# Strand pairing and helix contacts in a minibinder for an actinomycete repressor

A tryptophan projecting from a helix was the most distinctive residue of this site on the target, a transcriptional repressor from Actinomycetes. The 79-residue minibinder laid its first helix against that helix and paired its second strand with a neighbouring target strand.

Target sequence: MTDADETPVLRMTKQRTAILDALAGTDEFRSAQAWHDMLRHDGSSVGLATVYRSLQALSESGQVDAVVTPSGETLYRRCGALDEHHHHLRCRVCGTAEDIEVPEFEEWATRIAKERGFERMDHTVEITGVCAACAAKGH

Starting binder: GPMRFVEVVVRLRAKSGIDIQHRYTAWGREERDPLLAALELAELLFRLAREAGIRDTTTEIEIREGRRVDRYRVKLPGQ

The two are predicted to dock like this:
């Protein structure tokens, strides 16, 4: 199936999905140009203007976070990074990790974001210790 | 003042080997020191660690803003 066989709405949806998938590959904020460079490196034929408009539209719909640097440059990241809670308890002996939730960290993040005027904060917690199985073995 | 982008790591380590690392990115105003927010997080980590029975802890904070990296060893009240 070629792009010529698709409706304009379906093609735009595919382009936005490809952009969201590229953004899902990293937690870093990047410029529209940097995201475009990544997409082209991965074989996409999407133009820079399309990437910029898509990121802007996705930001307006709440699917992409946008921040403005002190130099006035806008950087973008996929919004879902905060919703995917990257908080882990890791065993330093066997490397086993499990996801954890600590409501106090989310409360802190929300308060600080409001106090400093941030739209979002991205945060990750890793707690390293010894799991029950390794502790039972004398670790 | 202008909004600034900072990357922060707050790390609390116990003599037992337990290691809590809280990493975040944030934009901060010029009139607010990023260290203040990091200190609040460090106090939260310390309180939660004490409630969990984790003792003999040290706290380190790293703040990166552009090319500048500032590192702090912090002694919190009661630590």
């Amino acid at each position: 199936m070629t792009d010529a066989d698709e409706t304009p709405v379906l093609r735009m949806t595919k382009q936005r999905t490809a952009i969201l998938d590229a953004l899902a590959g990293t937690d870093e904020f990047r410029s529209a140009q940097a995201w475009h460079d990544m997409l082209r490196h991965d074989g996409s034929s999407v133009g820079l203007a399309t990437v910029y408009r898509s990121l802007q539209a996705l930001s307006e719909s709440g699917q992409v976070d946008a921040v403005v640097t002190p130099s006035g440059e806008t950087l973008y990241r996929r919004c879902g990074a905060l919703d995917e809670h990257h908080h882990h308890l890791r065993c330093r002996v066997c490397g086993t990790a499990e996801d954890i939730e600590v409501p106090e960290f989310e409360e802190w993040a929300t308060r600080i974001a409001k106090e400093r005027g941030f739209e979002r904060m991205d945060h990750t917690v890793e707690i390293t210790g010894v799991c029950a199985a390794c502790a039972a073995k004398g670790h | 003042g202008p909004m600034r982008f900072v990357e922060v790591v707050v790390r609390l380590r116990a003599k037992s080997g337990i290691d809590i690392q809280h990493r975040y990115t944030a934009w901060g105003r010029e009139e607010r020191d990023p260290l203040l927010a990091a200190l609040e997080l460090a106090e939260l980590l310390f309180r939660l660690a004490r409630e969990a029975g984790i003792r003999d802890t040290t706290t380190e904070i790293e703040i990166r803003e552009g090319r500048r990296v500032d590192r702090y060893r912090v002694k919190l009240p009661g630590q």

All structures and outcomes here were computed predictions, untested by experiment. Each binder mutant was compared with the parent sequence, meaning the best design up to that point, and substitutions were carried forward only where stated.

## The central helix and its surroundings

The first mutant combined Gln21 to Leu with Leu41 to Tyr. Gln21 had paired backbones with target Glu126, and Leu41 had rested against target Trp108. Set against the parent sequence, its predicted binding was inferior. No reliable complex emerged. Crowding of the tryptophan by tyrosine was plausible, though neither substitution was tested alone.

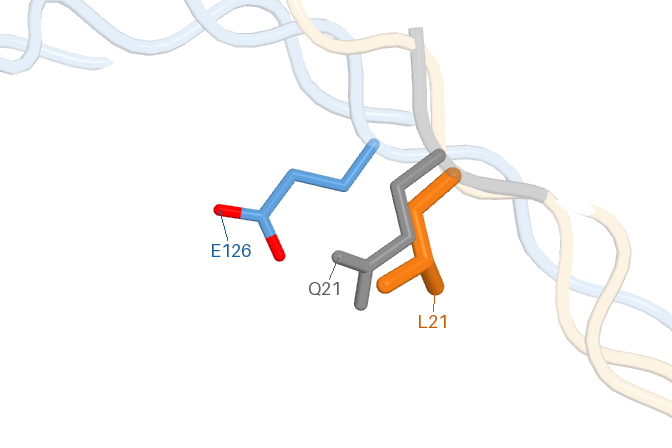
Gln21 to Leu beside target Glu126, with the old side chain gray, the new one orange and target residues blue. These views use one predicted model apiece and draw its polar contacts as dashes; some don't hold up in repeat predictions, and the text doesn't count them.

Ser16 to Asn and Arg29 to Ile altered residues that had grazed the target, the first at Arg92 and the second at Arg116 and Gly117. They made no appreciable difference to predicted complex formation. Both new side chains stayed peripheral, which probably explained the tolerance.

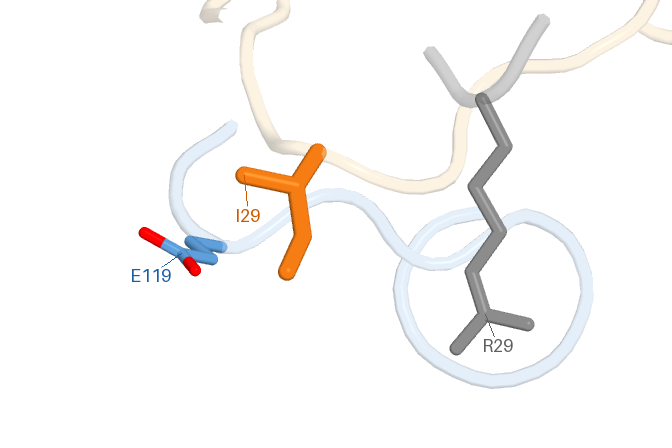
Arg29 to Ile near target Glu119, with the old binder laid onto the new pose.

Arg47 to Lys changed a helix residue in glancing contact with target Glu104. Predicted binding remained comparable. Lysine kept the charge but found no lasting partner, suggesting that the contact had mattered little.

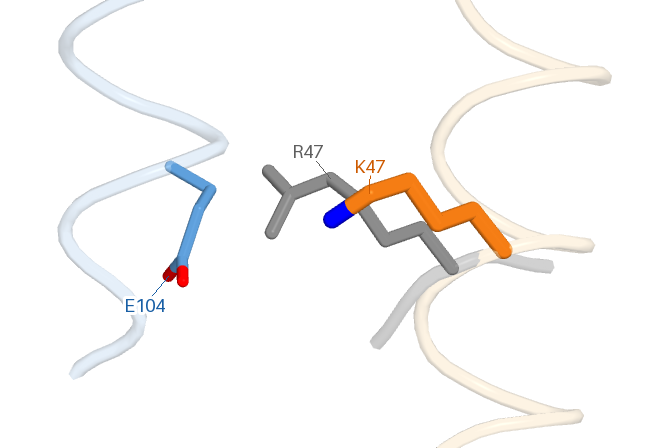
Arg47 to Lys near target Glu104.

Leu41 to Ser shortened a side chain lying against target Trp108. The mutant's modelled binding was superior, and it became the parent sequence. Serine still met the tryptophan, which binder His22 now reached too, while binder Phe5 and Trp27 gained contacts with target Val67 and Arg120, respectively. A smaller residue apparently let the binder settle around the bulky ring.

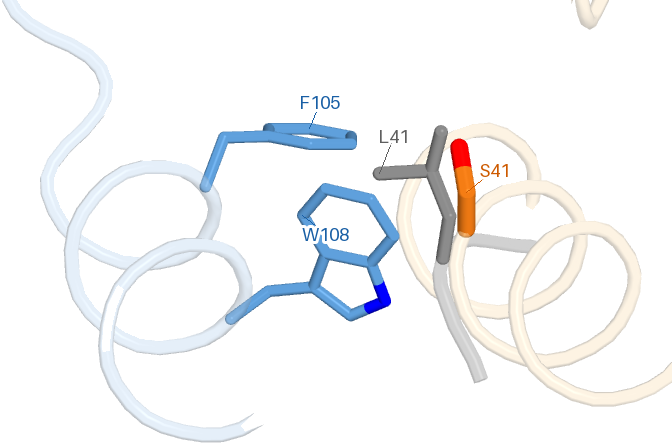
Leu41 to Ser beside target Phe105 and Trp108.

Arg23 to Trp came with Leu36 to Phe. Arg23 had shared backbone hydrogen bonding with target Thr124, and Leu36 had brushed target Arg116. The predicted consequence for complex formation was negligible. Both contacts persisted, and neither ring seemed to find useful new surface.

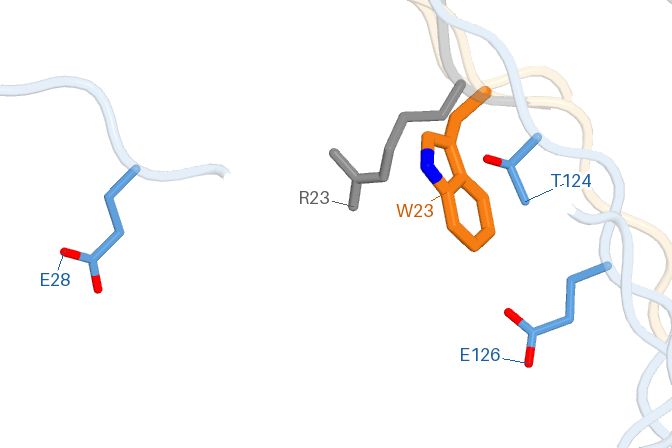
Arg23 to Trp with target Glu28, Thr124 and Glu126.

His22 to Phe was combined with Ser41 to Phe. Both old residues had touched target Trp108, and the histidine had also sat against target Phe105, His123 and Val125, hydrogen-bonding to His123. Predicted binding deteriorated, and the binder could not be placed with confidence. Bulk at position 41 was again suspect, but phenylalanine's inability to replace the histidine's hydrogen bond could also have been responsible.

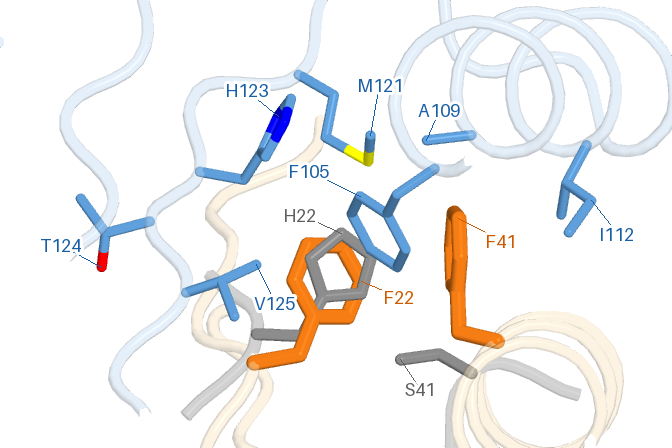
His22 to Phe and Ser41 to Phe among target residues including Phe105, His123 and Val125.

## The arginines of the target helix

Arg32 to Glu reversed a positive charge close to target Arg116, while Glu40 to Asp shortened a salt-bridge partner of target Arg111. Against the parent sequence, predicted binding was superior, and both were kept. Glu32 formed a salt bridge with target Arg116. Asp40 retained its own, hydrogen-bonded to target Trp108 and touched target Ile112. Turning repulsion into attraction probably helped, as might the shorter acid's fit, but their contributions were not separated.

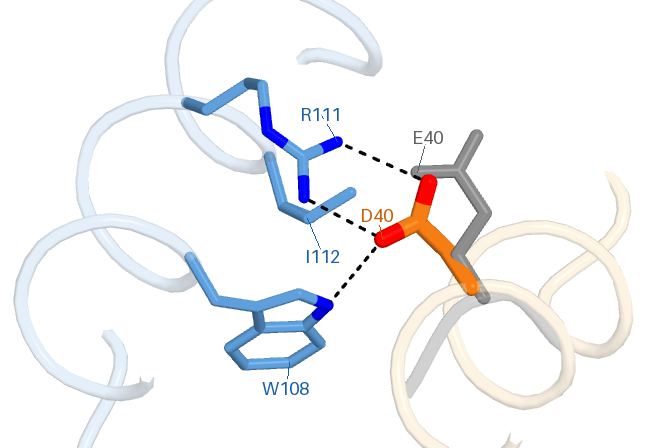
Glu40 to Asp with target Trp108, Arg111 and Ile112.

## The paired strand and the hydrophobic surface beside it

Gln21 to Ala accompanied Gly28 to Val. Gln21 had paired with target Glu126, and Gly28 had skimmed target Gly117 and Phe118. The consequence for complex formation was a large predicted gain, and both entered the parent sequence. Ala21 preserved the pairing, and Val28 leaned on target Phe118. Covering that ring was a plausible benefit, although alanine may have contributed.

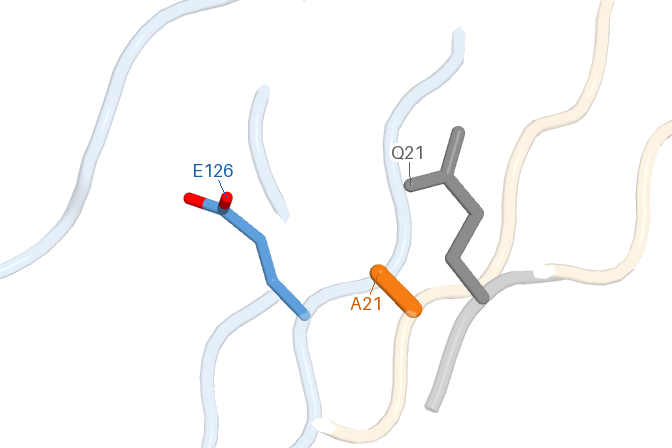
Gln21 to Ala opposite target Glu126.

Asp19 to Glu and Leu45 to Ile changed, respectively, a backbone partner of target Thr128 and a neighbour of target Phe105. Modelled binding remained comparable. Both interactions survived, consistent with the conserved charge and hydrophobic volume.

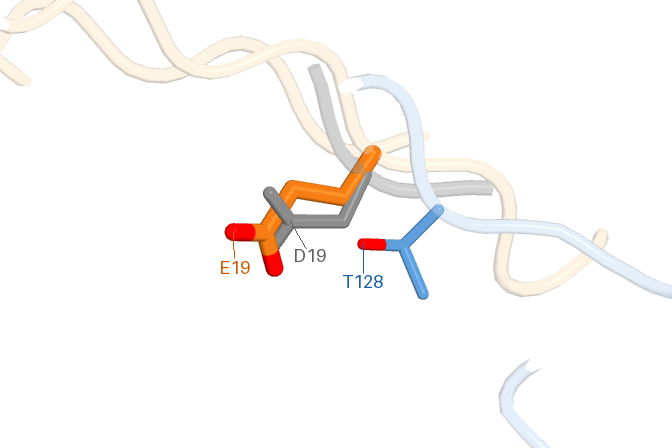
Asp19 to Glu opposite target Thr128, with the old binder laid onto the new pose.

Thr25 to Arg was paired with Leu45 to Tyr. Thr25 had bonded to the backbone of target Asp122, and Leu45 had abutted target Phe105. The mutant's predicted binding was far inferior to that of the parent sequence. Yet Arg25 kept the pairing, added a salt bridge to target Asp122 and reached target Leu82, while Tyr45 still met the phenylalanine. The contacts did not explain the loss, though tyrosine may have been too bulky.

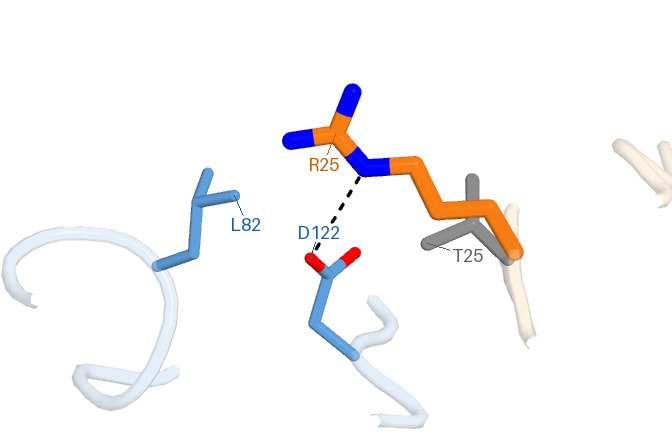
Thr25 to Arg with target Leu82 and Asp122, the old binder overlaid on the new pose.

Met3 to Tyr and Val28 to Tyr replaced residues resting on target Glu119 and Phe118, respectively. Computed complex formation showed no real difference. Both contacts held, and Tyr3 added a hydrogen bond to the glutamate. This end of the interface seemed roomy enough for rings without rewarding them.

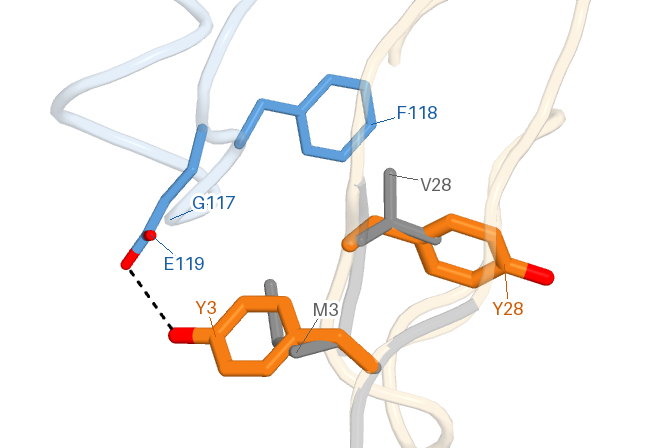
Met3 to Tyr and Val28 to Tyr near target Gly117, Phe118 and Glu119, the old binder overlaid on the new pose.

Ala26 to Met came with Leu45 to Met. Ala26 had nestled against target Phe118 and Met121, and Leu45 against target Phe105. Predicted binding deteriorated sharply. The methionines touched the same partners, leaving the cause unclear; either longer chain might have fitted poorly.

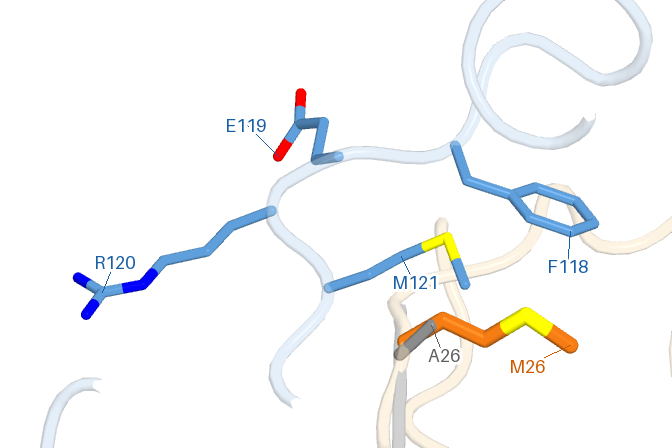
Ala26 to Met beside target Phe118, Glu119, Arg120 and Met121.

Ile20 to His changed the strand residue lying against target Ile127. Compared with the parent sequence, predicted binding was inferior. Histidine kept that contact and hydrogen-bonded to the backbone of target Thr128, but binder Asp19 exchanged its backbone pairing with that threonine for a different hydrogen bond, and binder Gly17 lost its bond to target Arg92. The polar ring apparently unsettled this end of the strand.

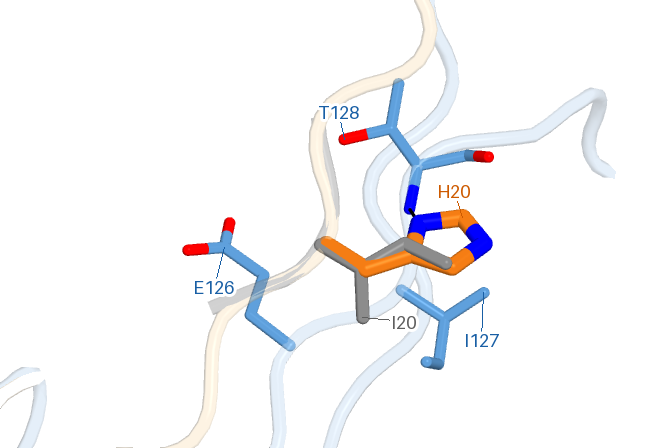
Ile20 to His with target Glu126, Ile127 and Thr128, the old binder overlaid on the new pose.

Asp19 to Glu, opposite target Thr128, was next combined with Tyr24 to Phe, where the tyrosine had touched target Trp108 and His123. Predicted complex formation was essentially unchanged. Glu19 stayed paired, and Phe24 kept the ring's contacts and added target Met121, suggesting that the hydroxyl was dispensable.

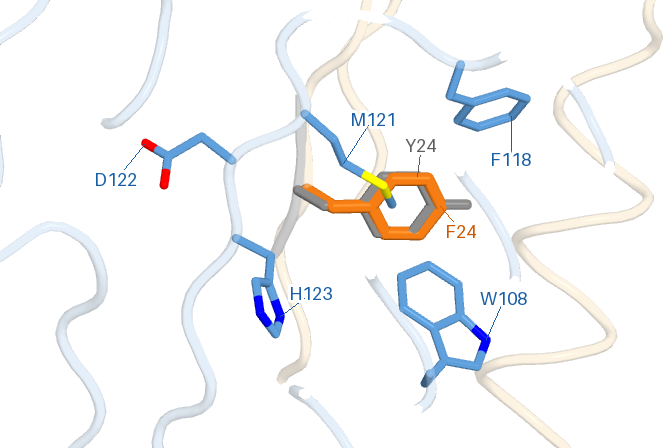
Tyr24 to Phe near target Trp108, Met121 and His123, the old binder overlaid on the new pose.

Ala26 to Glu accompanied Asp40 to Met. Ala26 had adjoined target Phe118 and Met121, while Asp40 had engaged target Trp108, Arg111 and Ile112. Modelled binding deteriorated. Glu26 left its hydrophobic neighbours for a salt bridge with target Arg116, and binder Trp27 lost its backbone pairing with target Glu119. Met40 kept its neighbours but neither the hydrogen bond nor the salt bridge. Either disruption could have accounted for the decline.

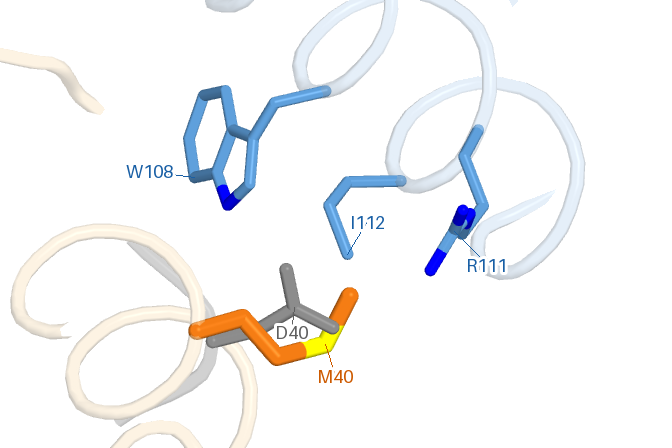
Asp40 to Met with target Trp108, Arg111 and Ile112.

## The start of the strand and the late helix turns

Asp19 to Glu was also tried with Phe46 to His. Asp19 had paired with target Thr128, whereas Phe46 had no consistent target partner. Predicted binding was indistinguishable from that of the parent sequence. The pairing held and His46 stayed off the interface, probably leaving little to change.

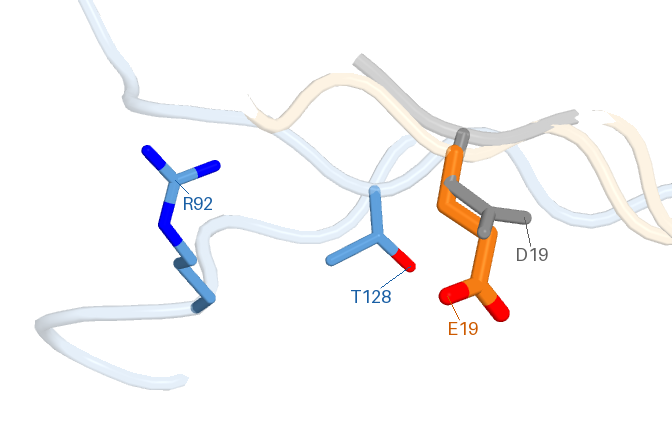
Asp19 to Glu with target Arg92 and Thr128.

Ile18 to Arg came with Leu45 to Pro. Ile18 had lightly touched target Arg92, Ile127 and Thr128, and Leu45 had lain against target Phe105. The consequence for complex formation was a predicted loss. Arg18 stayed marginal, and Pro45 still met the phenylalanine. Proline may have distorted the helix, or the new arginine may have been repelled by target Arg92.

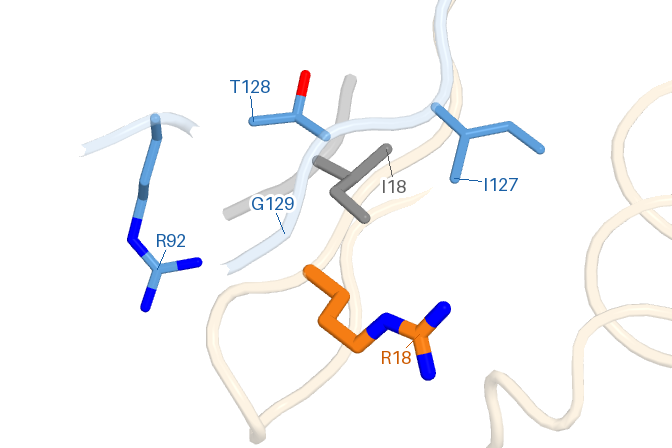
Ile18 to Arg near target Arg92, Ile127, Thr128 and Gly129.

Ile18 to Asn altered the same peripheral residue, alongside Arg23 to Thr at the backbone partner of target Thr124. Predicted binding remained comparable. Thr23 stayed paired, and Asn18 hydrogen-bonded to target Arg92 and touched target Gly129. Binder Gly17 lost its own bond to that arginine, among other shifts, so gains and losses may have cancelled.

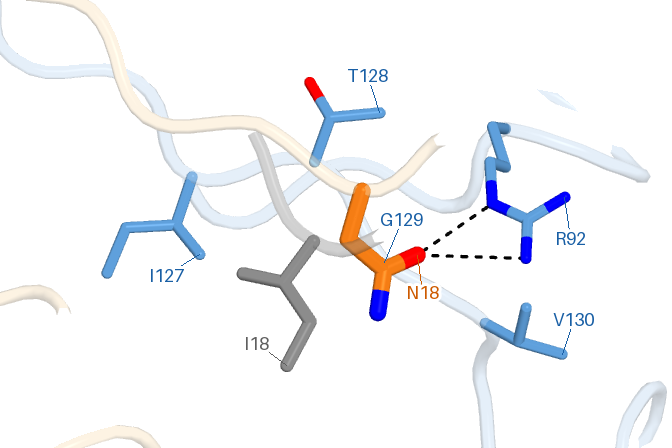
Ile18 to Asn near target Arg92, Ile127, Thr128, Gly129 and Val130.

## The interface as a whole

The best design carried Gln21 to Ala, Gly28 to Val, Arg32 to Glu, Glu40 to Asp and Leu41 to Ser. Its predicted binding was far better than the starting binder's, and its interface was modelled with confidence.

Final binder: GPMRFVEVVVRLRAKSGIDIAHRYTAWVREEEDPLLAALDSAELLFRLAREAGIRDTTTEIEIREGRRVDRYRVKLPGQ

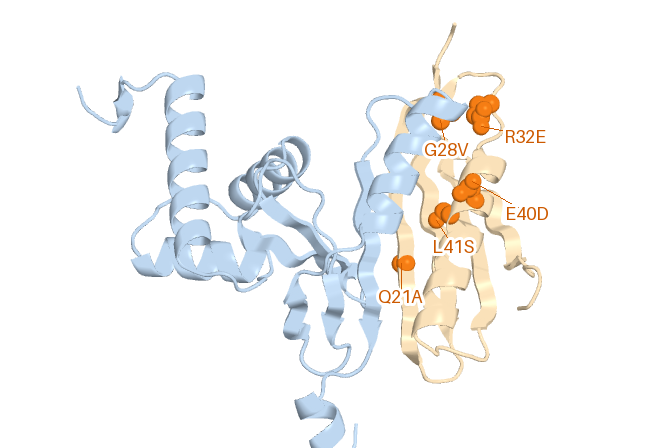
The final complex, with the target pale blue, the binder pale orange and side chains that differ from the start as orange spheres.

The predictions favored a strand whose positions 19, 21, 23, 25 and 27 paired with the target backbone from Thr128 to Glu119, with latitude in the side chains at 19 and 23. Between them, the favored design had hydrophobic Ile20, hydrogen-bonding His22, an aromatic ring at 24 and small Ala26. Alanine at 21 and valine at 28, the latter against target Phe118, were favored as a pair.

Along the target helix, the predictions favored a small residue at binder position 41 beside target Trp108, the only gain traced to a single substitution, and Glu32 with Asp40 facing target Arg116 and Arg111. Binder leucines 44, 45 and 48 covered target Phe105, with isoleucine tolerated at 45.

The predictions argued against histidine at 20. They also cautioned against aromatic residues at 41; tyrosine, methionine or proline at 45; and long side chains at 26, although these appeared only in double mutants. Their companions Arg18, Leu21, Phe22, Arg25 and Met40 remained equally unproven. A new salt bridge or hydrogen bond was no assurance of better predicted binding, and every mutant that improved kept the strand pairing intact.